The target, a DUF2188 domain-containing protein from Bradyrhizobium: MMQQYRAYLVGENGVFRSAEAFEAPSDSSALAFAKQFTRLGKVEVWQLGRKVAVLESEQSRPPEPSRPTLTRQ

The starting binder, an antibody Fv: VH: EVQLVQSGAEVKKPGSSVKVSCKASGGTFRDSRISWVRQAPGQGLEWMGVIVVIYGAKDYAQKFQGRVTITADESTSTAYMELSSLRSEDTAVYYCARGDYDDYDLIFLYWGQGTLVTVSS VL: NFMLTQPHSVSESPGKTVTISCTRSSGSITDRAVQWYQQRPGSAPTTVIYRNNERLSGVPDRFSGSIDSSSNSASLTISGLKTEDEADYYCQSGEFFKSYAVFGGGTKLTVL

Predicted complex (target, then binder):
Amino acid sequence: MMQQYRAYLVGENGVFRSAEAFEAPSDSSALAFAKQFTRLGKVEVWQLGRKVAVLESEQSRPPEPSRPTLTRQ
Amino acid sequence: EVQLVQSGAEVKKPGSSVKVSCKASGGTFRDSRISWVRQAPGQGLEWMGVIVVIYGAKDYAQKFQGRVTITADESTSTAYMELSSLRSEDTAVYYCARGDYDDYDLIFLYWGQGTLVTVSS
Amino acid sequence: NFMLTQPHSVSESPGKTVTISCTRSSGSITDRAVQWYQQRPGSAPTTVIYRNNERLSGVPDRFSGSIDSSSNSASLTISGLKTEDEADYYCQSGEFFKSYAVFGGGTKLTVL
């Protein structure tokens, strides 16, 4: 069952700078999807009035492995 | 070799719905980020929405919110786009396009052949 | 939201060089990677350039991509122009805090 979530980009003063509404079947799927937004800073994921999690900025995590070169088919 | 094969052309009346399929072969469908992109006659490309198959997570362009539903069926390696409340301006070629689930650069590496949907009275 | 503005059409003779621009209306062109797609008449788009300046395997090295921060734009450059290069070309990027793509309006390249 799909559920509605919002990802918020958190600014320096704790004020939400941007938001993106999206759908996911679970909290774990929502957090995995919202990880892409952490390139821009700290992200809070919410469902209505419930704070699901705070995702730390990508720069505060270990570097990800290099992406493979894309191949035209 | 990854291929995306879409369902055939459709002629629809205003107010009805259309559901276009996009069957993937080759690669691992679960690892797909499948977007739907349309192109009205003589016009450019317009992104409609995405499903990230492994997560089941979806996002839609605001213009289509409430009218579009994107789904995926892992057992058949098929993505679907359903557009409701059709109008004449929805006449377009509809493409599915595949990126990888972890590619945040939003790259569309593989494209379906396109499905013409004509909405006429 | 932002727009990516491309010239409606460009033309040039075989053997010459053409540059197609892609100007971002707000926010920085460097916020998200820029891709370029080629679409021949009656066909689906195909990827030519990804991540600003990377060619897909099999794309001729006469195709190149670049970014100019000062003009807030990306460019696709095609040198040694051939008649088979005649197509529509689209740039594509994304919103700063979004999961979806934004396309430029497209440029029709005519090879005279």

Binder residues are marked HC (heavy chain) or LC (light chain) and numbered sequentially along each chain; unmarked residues belong to the target. All structures and binding changes came from computed predictions of the complex, and none was measured.

The modelled site had three parts. A target helix bearing S29, A32, F33, Q36, F37, R39 and L40 faced CDR-H2, CDR-H3 and CDR-L3. Beside it, target strands met LC F97 and the backbone of HC K58. The target's C-terminal tail, R67 to Q73, lay against CDR-H3, CDR-L2 and nearby framework. The starting Fv served as the first working design, the standard against which a mutant was judged until a better one replaced it.

It would seem from the prediction that HC R33→S, in CDR-H1, left affinity for the target lower. The arginine had only grazed Q36 on the helix, and the serine mutant could not be placed reliably on the target. So faint a contact did not explain the loss.

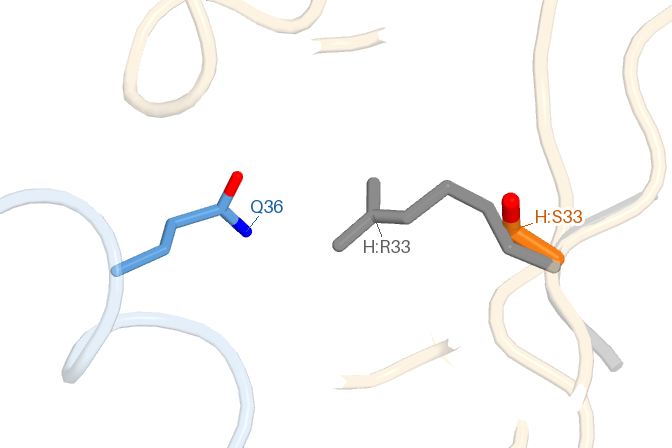
HC R33→S near target Q36, overlaid on the earlier pose, with the old side chain gray, the new one orange and the target blue. In every panel, a dashed line is a polar contact in that particular model; the discussion ignores those that don't recur across predictions.

The model said that HC Y55→K, in CDR-H2, weakened the interface. The tyrosine had rested against A32 and F33 and made a backbone hydrogen bond to S29. No dependable arrangement emerged for the mutant, but a flexible, charged lysine was probably a poor replacement for a ring on this nonpolar face of the helix.

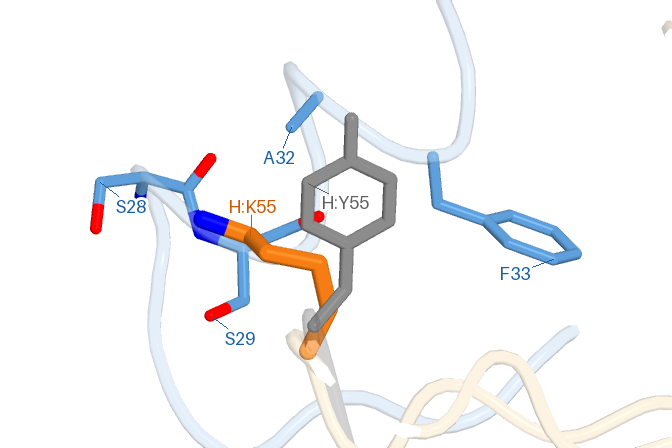
HC Y55→K overlaid on the earlier pose, with target S28, S29, A32 and F33.

The HC A57→M mutant was predicted to bind the target worse. This CDR-H2 alanine had set its methyl group against F33. Methionine is also nonpolar but much longer, so lack of room was a plausible cause, although the mutant's position was too uncertain to show it.

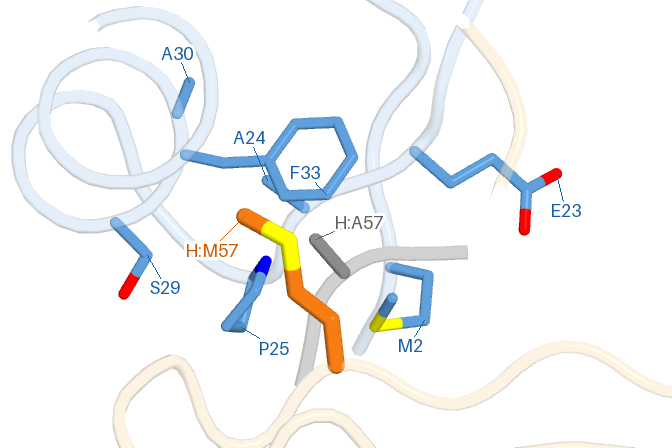
HC A57→M among target residues including M2, E23, P25 and F33.

When HC D59→W was introduced in CDR-H2, the modelled complex was weaker. The aspartate had sat close to E20, a pairing of like charges that should repel. Tryptophan removed the charge but added a bulky ring, which may have cost more than it saved; the model settled on no clear binding geometry.

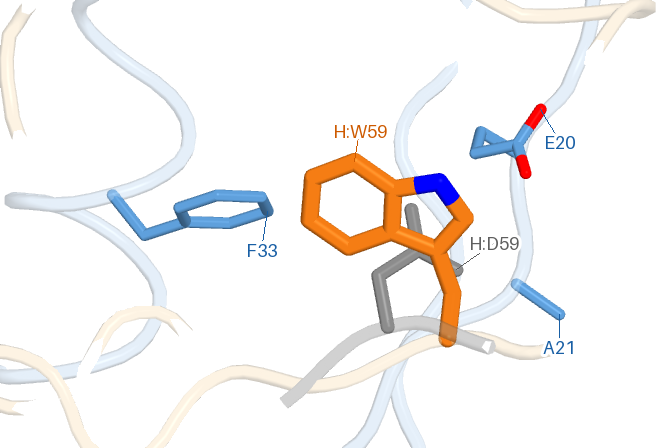
HC D59→W with target E20, A21 and F33.

For the binder carrying HC G56→E, predicted association was favored over the working design. The CDR-H2 glycine had merely brushed M2, E23, A24 and P25, whereas glutamate lay against P25. The gain plausibly came from its methylene groups meeting the proline ring, as no salt bridge appeared. Contacts with the tail shifted too: HC Y110 gained contact with R72, LC T46 and LC V59 lost theirs, and HC D103 lost its salt bridge to R67. This mutant became the working design.

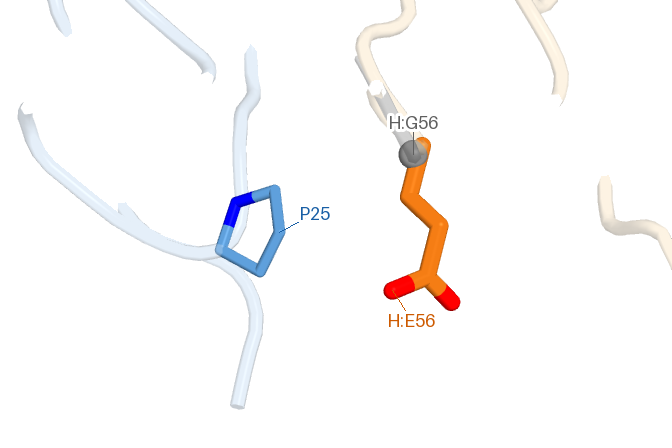
HC G56→E beside target P25.

HC L109→D, in CDR-H3, seemed to leave computed affinity about where it was. Leucine had leaned on L70 in the tail, while aspartate found no lasting partner. HC I107 also lost L70, and HC Y110 lost R72. On the helix, however, HC R33 gained a hydrogen bond to Q36, and HC Y104 reached F37 and L40. These gains may have offset the losses at the tail. The working design stayed as it was.

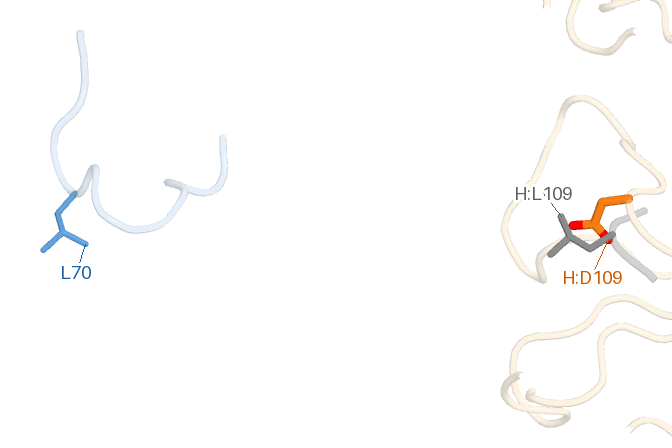
HC L109→D beside target L70.

According to the model, HC Y55→R greatly weakened the interface. In the working design the tyrosine had covered A32 and kept its backbone hydrogen bond to S29; with arginine, the binder had no trustworthy placement. Both lysine and arginine had now fared worse here, suggesting that this patch preferred an aromatic ring to a long, positively charged chain.

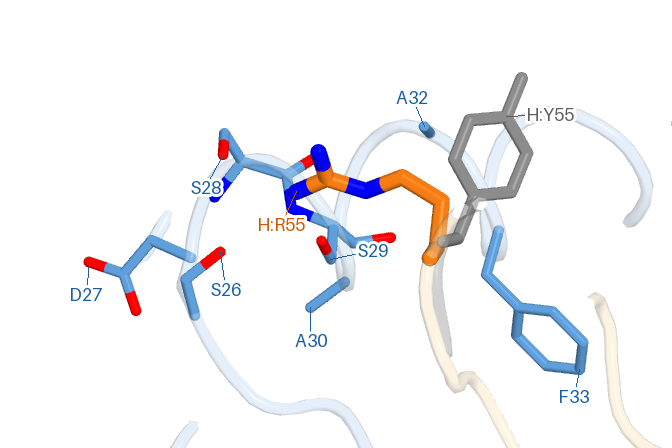
HC Y55→R overlaid on the earlier pose, near target residues including S29, A32 and F33.

The HC I107→K mutant was expected to bind far worse. This CDR-H3 isoleucine had made a hydrophobic contact with L70. The mutant's contacts could not be read with confidence, but a charged amine is costly to bury against leucine, which offered a likely reason.

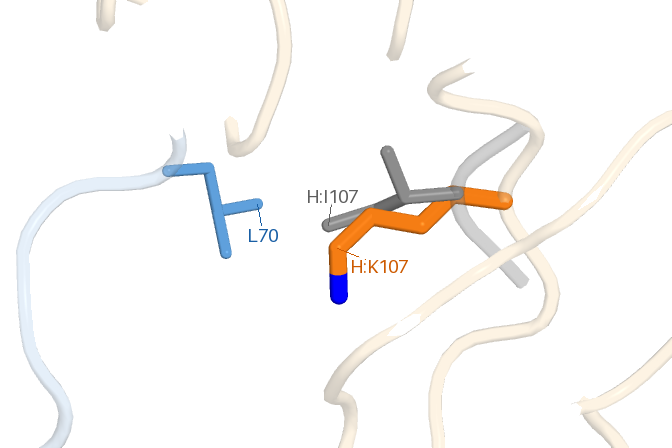
HC I107→K overlaid on the earlier pose, with target L70.

With HC A57→G introduced, the predicted complex was much weaker. Glycine removed the methyl group that had touched F33, and the binding geometry became uncertain. It may also have made the loop more flexible. Taken with the methionine result, this pointed to a narrow size preference that alanine satisfied.

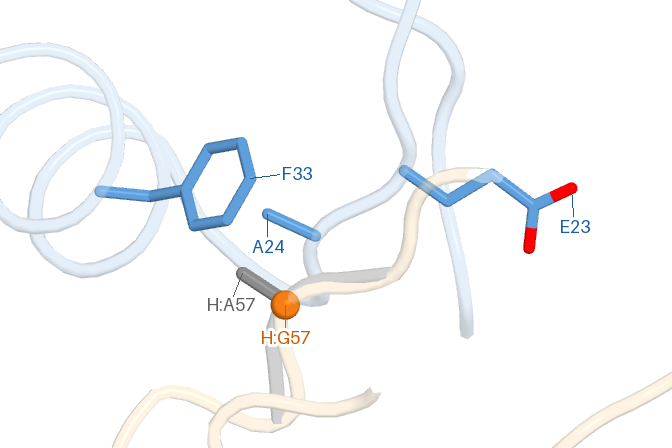
HC A57→G overlaid on the earlier pose, with target E23, A24 and F33.

For the binder carrying HC K58→M, modelled association was strongly disfavored relative to the working design. The CDR-H2 lysine had lain against M2 and shared a backbone-to-backbone hydrogen bond with E23. Methionine could in principle do both, so these contacts did not explain the loss, and the mutant gave no reliable structure. The positive charge may have mattered near the acidic strand bearing E20 and E23.

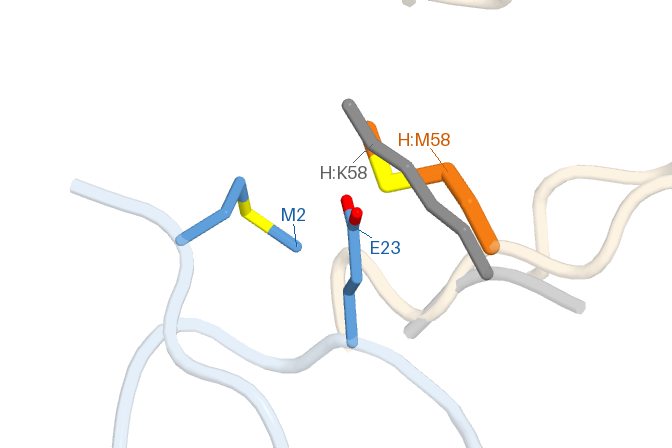
HC K58→M with target M2 and E23.

It appeared that LC S57→N, in CDR-L2, left predicted affinity essentially unchanged. Serine had sat against T71, whereas asparagine only skimmed T69 and L70. Elsewhere, LC F97 picked up a contact with V43. The position apparently tolerated either small polar residue, and the substitution was not carried forward.

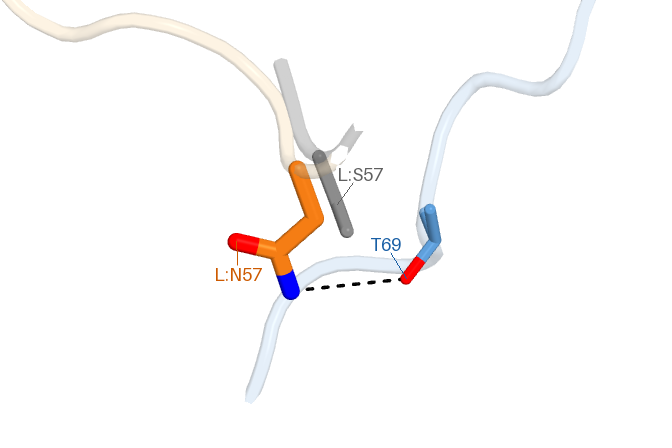
LC S57→N near target T69, with the earlier binder overlaid on the new pose.

The model indicated that LC L56→F weakened the interface. This CDR-L2 leucine had nestled along L70, T71 and R72. Phenylalanine kept the hydrophobic character, but its larger, flat ring may have fitted the tail less well. The mutant could not be positioned firmly enough to check.

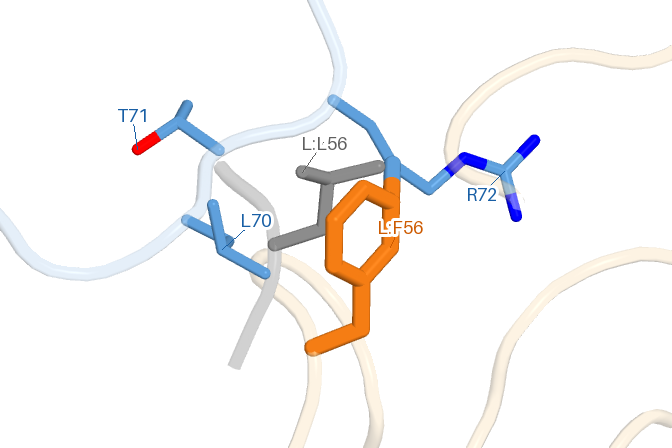
LC L56→F with target L70, T71 and R72.

The HC L106→Y mutant was computed to bind the target better. Leucine at this CDR-H3 position had made no consistent contact, while tyrosine formed a hydrogen bond to Q36. Its longer reach and hydroxyl group probably suited the glutamine's amide. HC D59 also came against F22, and HC Y110 lost its contact with R72. The substitution joined HC G56→E in the working design.

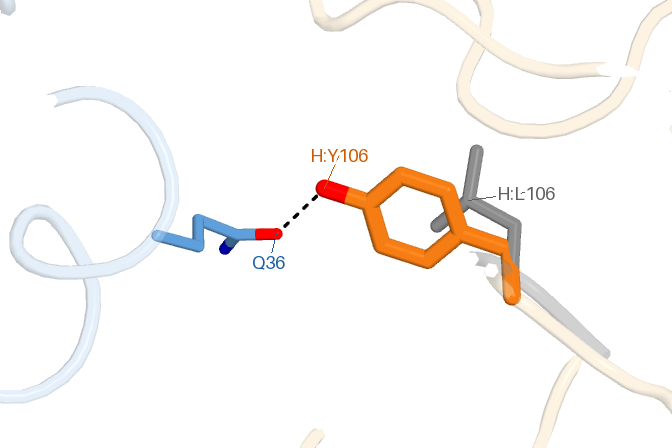
HC L106→Y near target Q36, with the earlier binder overlaid on the new pose.

When HC L109→D was introduced into this new background, the predicted complex was tighter. By now the leucine had no stable hold on the target, and aspartate came only lightly against L70 and Q73, so direct contacts did not account for the gain. One reading was that the substitution no longer sacrificed the packing against L70 that it had cost before. It was kept, showing that a neutral substitution could become useful once its surroundings had changed.

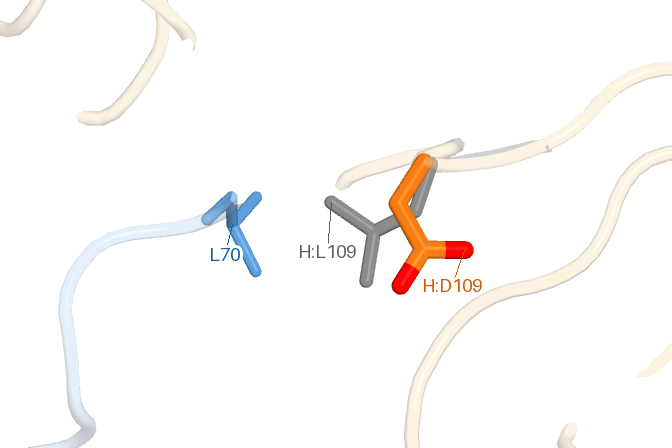
HC L109→D near target L70, with the earlier binder overlaid on the new pose.

It would seem that HC Y104→L, in CDR-H3, left modelled affinity far lower. Leucine touched Q36 and R39 as tyrosine had, and even added a backbone hydrogen bond to R39, while HC Y110 lost contact with Q73. These changes hardly explained so large a drop. An aromatic face can interact favorably with amide and guanidinium groups in ways leucine cannot, which may have been the difference. The tyrosine was retained.

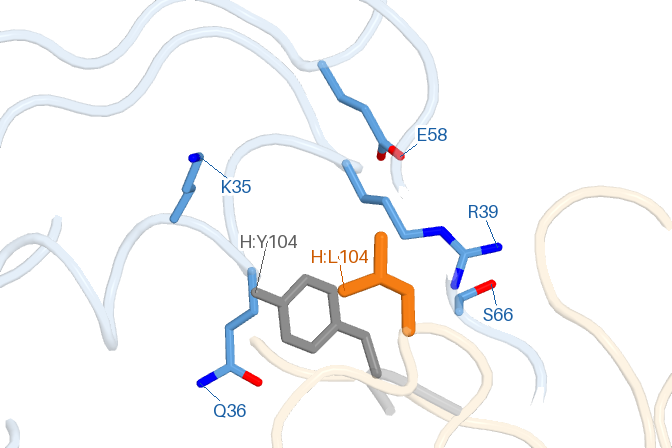
HC Y104→L with target residues including K35, Q36 and R39.

The best design overall carried HC G56→E/L106→Y/L109→D: VH: EVQLVQSGAEVKKPGSSVKVSCKASGGTFRDSRISWVRQAPGQGLEWMGVIVVIYEAKDYAQKFQGRVTITADESTSTAYMELSSLRSEDTAVYYCARGDYDDYDYIFDYWGQGTLVTVSS VL: NFMLTQPHSVSESPGKTVTISCTRSSGSITDRAVQWYQQRPGSAPTTVIYRNNERLSGVPDRFSGSIDSSSNSASLTISGLKTEDEADYYCQSGEFFKSYAVFGGGTKLTVL

It was predicted to bind far better than the starting Fv, although its interface was modelled with only moderate confidence.

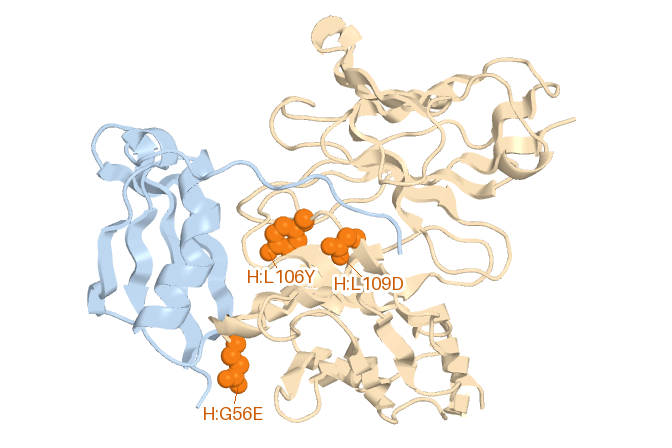
The whole final complex, with the target pale blue, the binder pale orange and the side chains of HC G56→E/L106→Y/L109→D as orange spheres.

Along the target helix, the predictions favored aromatic side chains and a close fit: tyrosine at HC 55 against A32 and F33, alanine at HC 57 against F33, tyrosine at HC 104 against Q36 and R39, and a hydrogen-bonding tyrosine at HC 106 for Q36. Beside the helix, they favored glutamate over glycine at HC 56, where it reached P25, and lysine at HC 58, next to M2 and E23. LC F97 on the strands and the salt bridge from HC D105 to R39 also carried the modelled interface, though neither position was varied.

At the tail, the predictions favored aliphatic side chains at HC 107 and LC 56 around L70, while HC D100 and HC D102, both untested, paired with R67. Aspartate at HC 109 helped only once HC Y106 was present, and LC 57 accepted serine or asparagine. The changes they disfavored were positive charge at HC 55 or HC 107, a larger or smaller residue at HC 57, bulky rings at HC 59 or LC 56, leucine in place of the ring at HC 104, and the neutral replacements tried for HC R33 and HC K58.